User: The target is Intracellular protease 1: MKIAFVIYDGITLLDFAGVFDPITRLKTMGFRYDLRWDLCARKDTIRSTEGVTFTASRVDNNLAEYDYVIVPGETG

The starting nanobody, numbered sequentially, is: QVQLVESGGSLVQPGGSLRLSCAASGRTSSLKVVGWFRQAPGKEREFVAAILLRSGFPNYADSAKGRFTLSRDNTKNTVYLQMNSLKPDDTAVYYCAASDEAILSKFDYDYDYWGQGTQVTVSS

A model of the two together, with the target as the first chain:
Amino acid sequence: MKIAFVIYDGITLLDFAGVFDPITRLKTMGFRYDLRWDLCARKDTIRSTEGVTFTASRVDNNLAEYDYVIVPGETG
Amino acid sequence: QVQLVESGGSLVQPGGSLRLSCAASGRTSSLKVVGWFRQAPGKEREFVAAILLRSGFPNYADSAKGRFTLSRDNTKNTVYLQMNSLKPDDTAVYYCAASDEAILSKFDYDYDYWGQGTQVTVSS
């Protein structure tokens, strides 16, 4: 299972962590060893509203390669 | 409940274009994603594209990327699939699907609501 987390300038830390932390714990707690993900963005570095910088793991990549595409902040 | 109705399917020559529409009615306020799937005779249903209704963020299957474009008009509760450079391999029944979850999934079983389909035929 491969997940794209789409990150962008103006994301909030809470919106990001609210989806990222629970999903990634499935792997780190040993429930889904096959779980893989990328942080996908339009540029190498994005800035949260709180001033935290994130480094994208993939830039402008083809999102068709993922099973799920999640845009934090779209869930609420 | 939610009802989805596709329209715009037609016979078209190779290289031609079509615009499909997916109109949603009923309790549409919960809908977060609309997707398009297609099924050719004798084949499994396959993902074409999906769009987040709030932001308009799309994801396309490889077979659609560069040729097909999603858009939405939230005032009409309608999603459009503009299909350009059509090929005979695009011949299929096209289905609109929708989900209450804000996740762009390529899997048909993640979609809660389905239309009846519209036939697209690409031949000379």

Expert: All structures and binding outcomes here are computed predictions, not assay measurements.

User: What if the binder swaps valine 33 to alanine and phenylalanine 107 to histidine?

Expert: Val33 in CDR1 has no steady target contact, while Phe107 in CDR3 rests against target Asp67 and Tyr68. The result is a large predicted loss, with no reliable binding pose. Histidine may be too polar here, though either swap could be responsible.

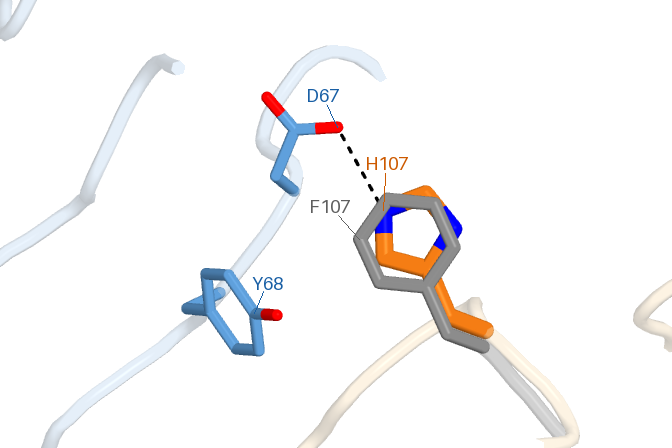
Phenylalanine 107 to histidine beside target Asp67 and Tyr68, with the old side chain gray, the new orange and the target blue. Here and below, any dashes link polar atoms that lie close in one sampled model; some don't hold up in repeat predictions, and the text doesn't count them.

User: How about alanine 102 to glutamate with serine 105 to histidine?

Expert: These CDR3 residues touch the target, Ala102 at Glu74 and Thr75, Ser105 at Tyr68. Predicted affinity falls sharply, and no convincing complex forms. Glutamate may repel target Glu74, or histidine may crowd Tyr68.

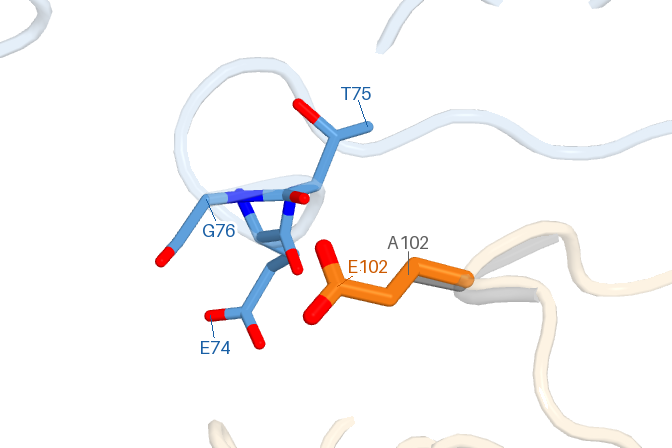
Alanine 102 to glutamate, overlaid on the earlier pose near target Glu74 and Thr75.

User: And phenylalanine 57 to methionine with asparagine 59 to glutamate, in CDR2?

Expert: Phe57 covers target Val6, Leu63 and Val71, and Asn59 also meets Leu63. This candidate ranks far worse and cannot be placed confidently. That hydrophobic patch plausibly prefers a broad ring and no nearby charge.

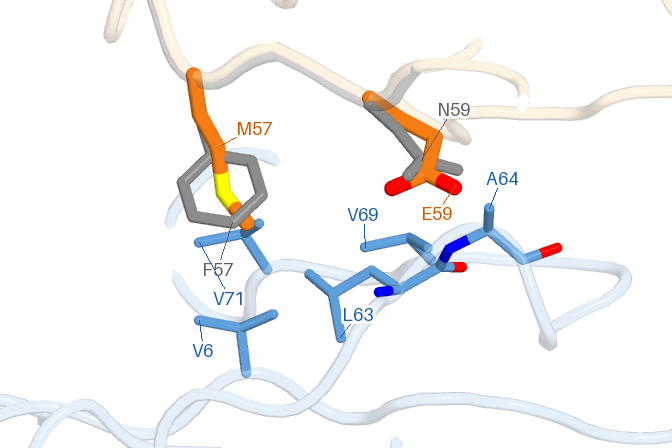
Phenylalanine 57 to methionine and asparagine 59 to glutamate, overlaid on the earlier pose near target Val6, Leu63 and Val71.

User: What about arginine 54 to methionine and serine 55 to proline?

Expert: In CDR2, Arg54 lies against target Glu74, which Ser55 grazes. Predicted binding is much weaker, with an uncertain pose. Removing a positive charge near glutamate could hurt, as could proline's constraint on the loop.

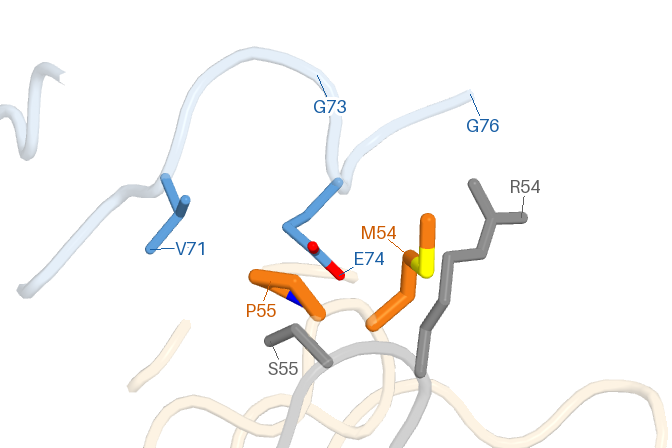
Arginine 54 to methionine and serine 55 to proline, overlaid on the earlier pose near target Glu74.

User: What does aspartate 110 to phenylalanine do?

Expert: Asp110 in CDR3 hydrogen-bonds to target Tyr68. The swap brings a predicted loss. Phenylalanine cannot make that bond and only brushes Tyr68. Binder Tyr109 bonds to it instead, apparently without fully compensating.

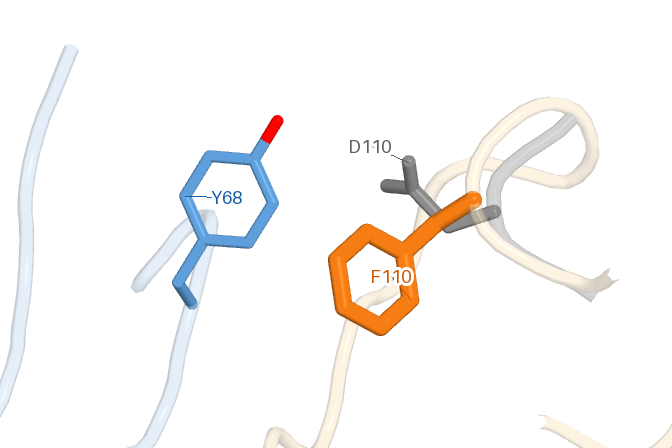
Aspartate 110 to phenylalanine beside target Tyr68.

User: And lysine 106 to tyrosine with aspartate 110 to isoleucine?

Expert: Lys106 in CDR3 holds target Asp67 through packing, a salt bridge and a backbone hydrogen bond, while Asp110 bonds to target Tyr68. Predicted affinity falls steeply, leaving no dependable pose. The likely cost is losing both charged side chains' polar contacts.

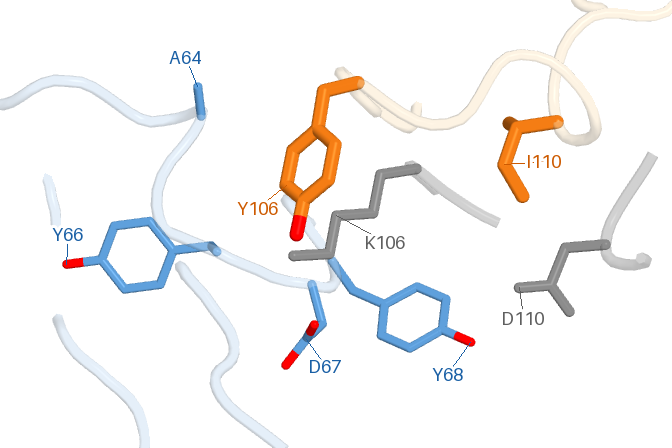
Lysine 106 to tyrosine and aspartate 110 to isoleucine near target Asp67 and Tyr68.

User: Suppose serine 55 to arginine accompanies aspartate 110 to phenylalanine?

Expert: Ser55 skims target Glu74, and Asp110 bonds to target Tyr68. The pair ranks far worse, with no settled pose. Since Phe110 alone costs less, arginine seems to add harm, perhaps because its bulk outweighs any attraction to Glu74.

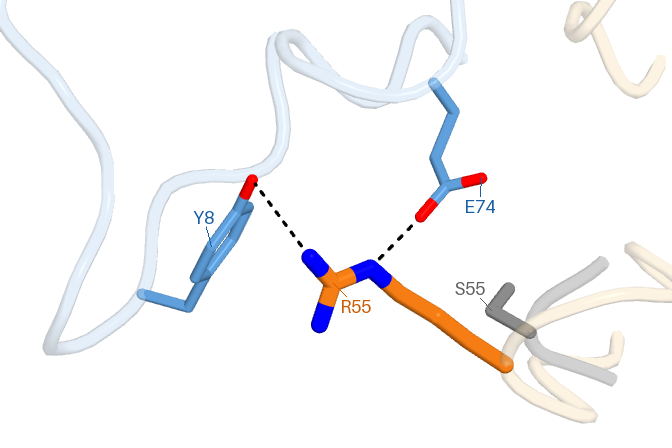
Serine 55 to arginine near target Tyr8 and Glu74.

User: How does phenylalanine 107 to tyrosine fare?

Expert: Phe107 sits against target Asp67 and Tyr68. Predicted binding is weaker. Tyrosine keeps both contacts and adds a hydrogen bond to Asp67, so the contacts do not explain the loss.

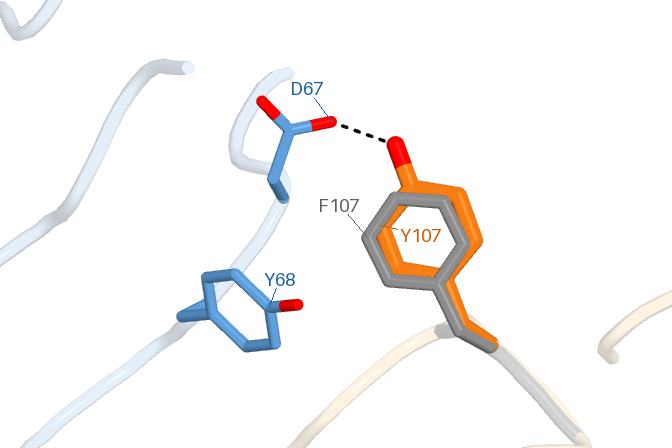
Phenylalanine 107 to tyrosine beside target Asp67 and Tyr68.

User: What about phenylalanine 57 to leucine with serine 105 to leucine?

Expert: Phe57 covers the target's hydrophobic patch, and Ser105 meets target Tyr68. The predicted loss is large, and the pose is unresolved. Leucine may be too small at the first site or too bulky at the second.

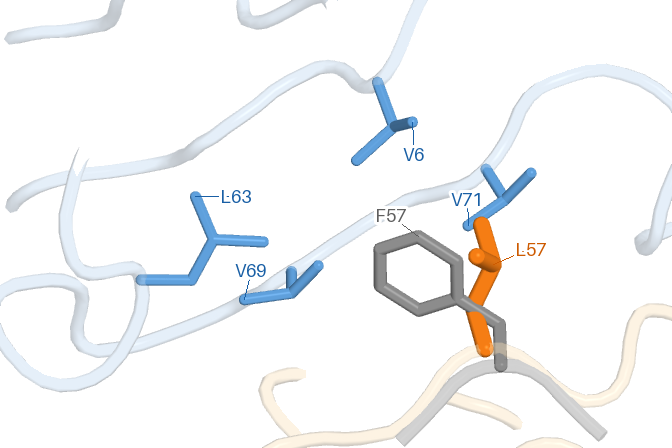
Phenylalanine 57 to leucine, overlaid on the earlier pose near target Val6, Leu63 and Val71.

User: And asparagine 59 to serine with phenylalanine 107 to tryptophan?

Expert: Asn59 touches target Leu63, and Phe107 touches target Asp67 and Tyr68. This candidate ranks worse. Ser59 only grazes target Leu63 and Val69, Trp107 keeps the ring's contacts and hydrogen-bonds to Asp67, and binder Lys106 reaches target Tyr66. Thinner packing at 59 may matter, or tryptophan, like tyrosine, may fit less well.

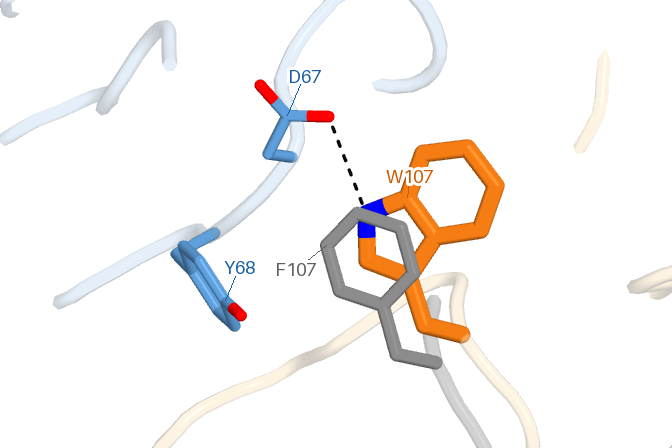
Phenylalanine 107 to tryptophan beside target Asp67 and Tyr68.

User: What happens with glutamate 101 to isoleucine?

Expert: Glu101 in CDR3 makes no lasting target contact. Predicted affinity rises, and this replaces the starting nanobody as the working design. Ile101 makes no lasting contact either, so the benefit may come from loop shape or from less negative charge near an acidic site.

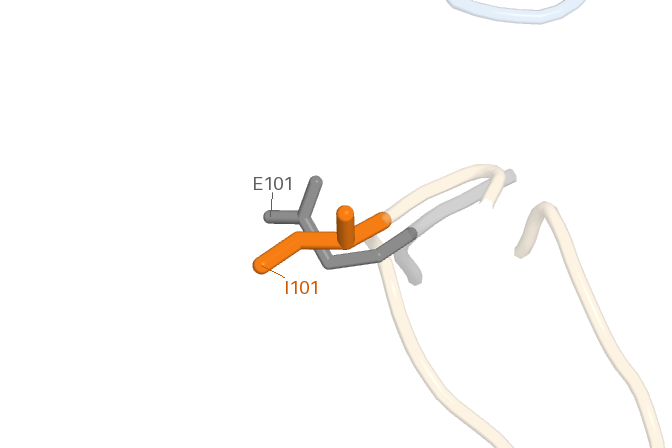
Glutamate 101 to isoleucine, with no target residue close enough to draw.

User: From there, what about phenylalanine 57 to leucine with serine 105 to threonine?

Expert: Phe57 spans target Val6, Leu63 and Val71, while Ser105 adjoins target Tyr68. Predicted binding is far weaker. Thr105 keeps its contact, but Leu57 merely skims target Val6, Val69 and Val71. Binder Asn59 gains a hydrogen bond to target Ala64's backbone, while binder Lys106 loses its backbone bond to Asp67. Poorer coverage and that missing bond probably both contribute.

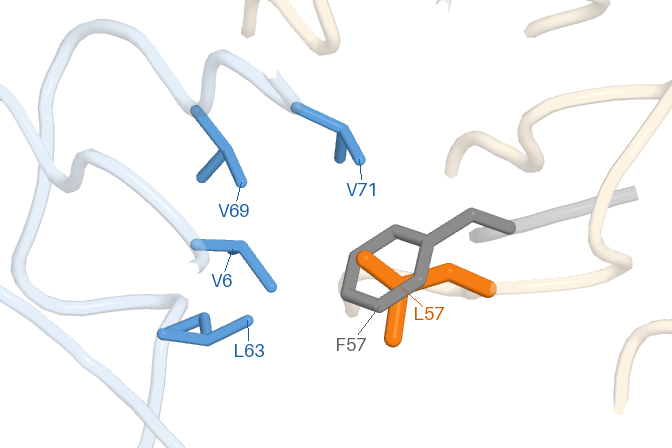
Phenylalanine 57 to leucine near target Val6, Leu63, Val69 and Val71.

User: And aspartate 100 to glutamate?

Expert: Asp100 in CDR3 has no steady partner on the target. Predicted affinity is about unchanged, so the swap is not kept. Glutamate also finds no partner and carries the same charge, which may explain the tie.

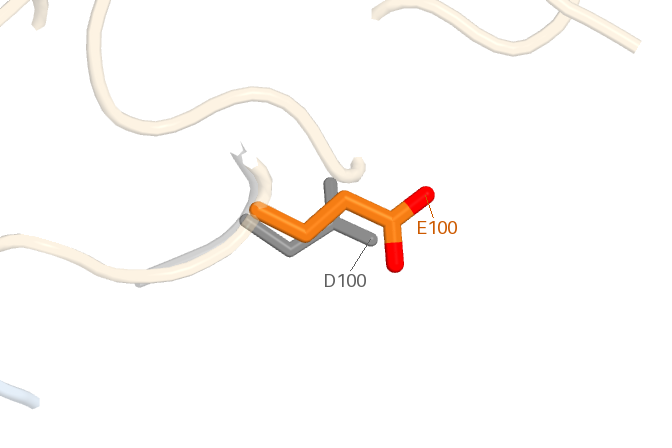
Aspartate 100 to glutamate, with no target residue in range.

User: How about leucine 104 to methionine with tyrosine 111 to tryptophan?

Expert: In CDR3, Leu104 touches target Val69 and hydrogen-bonds to it backbone to backbone, while Tyr111 has no stable target contact. The pair gives a predicted gain, and both join the working design. Met104 keeps those contacts, Trp111 adds none, and binder Asn59 stops touching target Leu63. The contacts neither explain the gain nor single out a swap.

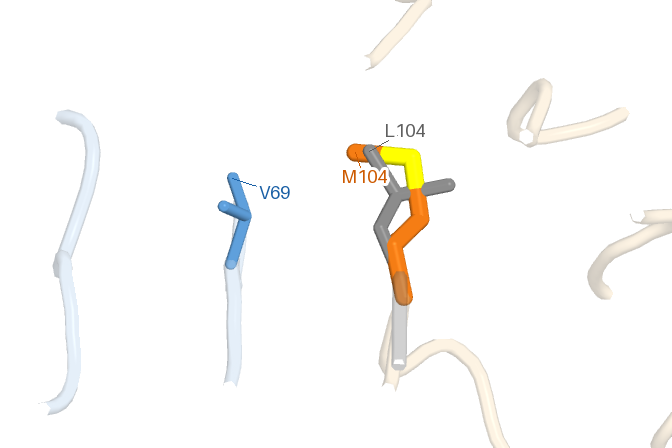
Leucine 104 to methionine beside target Val69.

User: What of valine 33 to alanine with isoleucine 101 to glycine?

Expert: Neither binder residue steadily touches the target. The candidate ranks far worse and lacks a trustworthy pose. Both swaps trim side chains that may support the binding loops, and glycine could loosen CDR3.

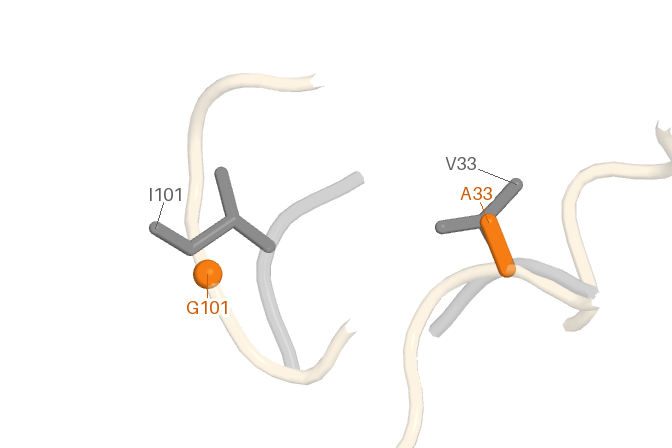
Valine 33 to alanine and isoleucine 101 to glycine, overlaid on the earlier pose with no target residue nearby.

User: And proline 58 to alanine with methionine 104 to isoleucine?

Expert: Pro58 in CDR2 has no regular target contact, while Met104 touches and backbone-bonds to target Val69. Predicted binding is stronger, and both swaps are kept. Ala58 gains no contact, and Ile104 retains only the backbone bond. Elsewhere in the binder, Arg54's backbone hydrogen-bonds to target Glu74, Phe57 reaches target Val69, and Asn59 bonds to target Leu63's backbone. Removing proline may let CDR2 settle closer, though neither swap is tested alone.

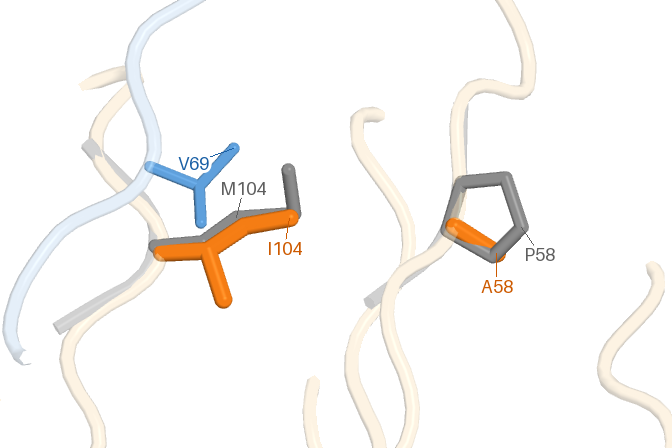
Proline 58 to alanine and methionine 104 to isoleucine, with target Val69.

User: What does aspartate 100 to glutamate do in this working design?

Expert: Asp100 still lacks a steady target contact. The candidate ranks about the same, so aspartate stays. Glu100 makes none either, suggesting that the extra length offers little.

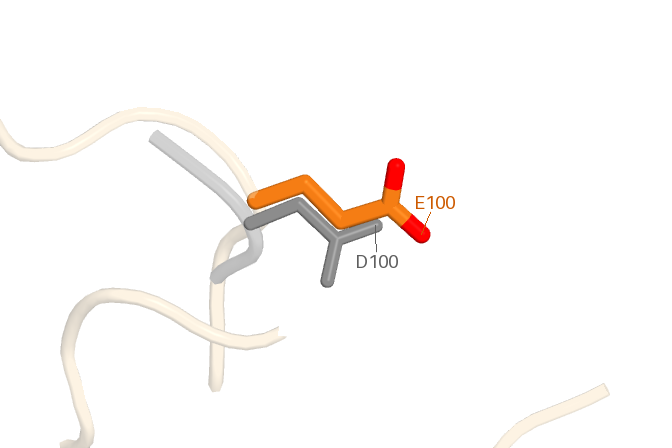
Aspartate 100 to glutamate, with no target residue near enough to show.

User: Which design ranks best overall?

Expert: The one carrying Ala58, Ile101, Ile104 and Trp111, which ranks far better than the start and has a confidently predicted interface: QVQLVESGGSLVQPGGSLRLSCAASGRTSSLKVVGWFRQAPGKEREFVAAILLRSGFANYADSAKGRFTLSRDNTKNTVYLQMNSLKPDDTAVYYCAASDIAIISKFDYDWDYWGQGTQVTVSS

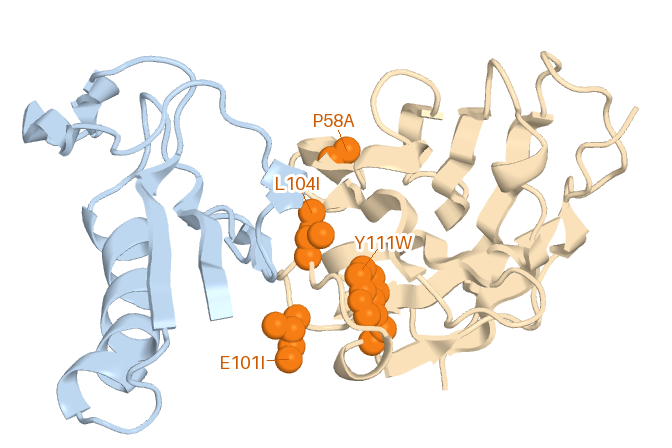
The final complex, with the target pale blue, the binder pale orange and side chains that differ from the start as orange spheres.

User: What does this target want from a binder?

Expert: The predictions favor a CDR3 whose backbone pairs with target Val69 and Asp67 through binder positions 104 and 106. Leucine, methionine and isoleucine all preserve the bond at 104, and lysine at 106 adds a salt bridge. Around target Tyr68, the favored binder has hydrophobic Ile103, small Ser105, aromatic Phe107 and hydrogen-bonding Asp110.

In CDR2, they favor Phe57's ring over target Val6, Leu63, Val69 and Val71, with neutral Asn59 alongside. Binder Leu52, positive Arg54 and small Ser55 and Ala102 surround target Glu74, while framework Asp62 and Lys65 hydrogen-bond to target Asn62.

The predictions discourage replacing binder Phe57, Phe107 or Asp110 and, less certainly because those swaps come in pairs, enlarging the small contact residues. Every predicted gain includes a swap at a position without steady target contact, so they favor preserving the anchors and tuning the loops around them.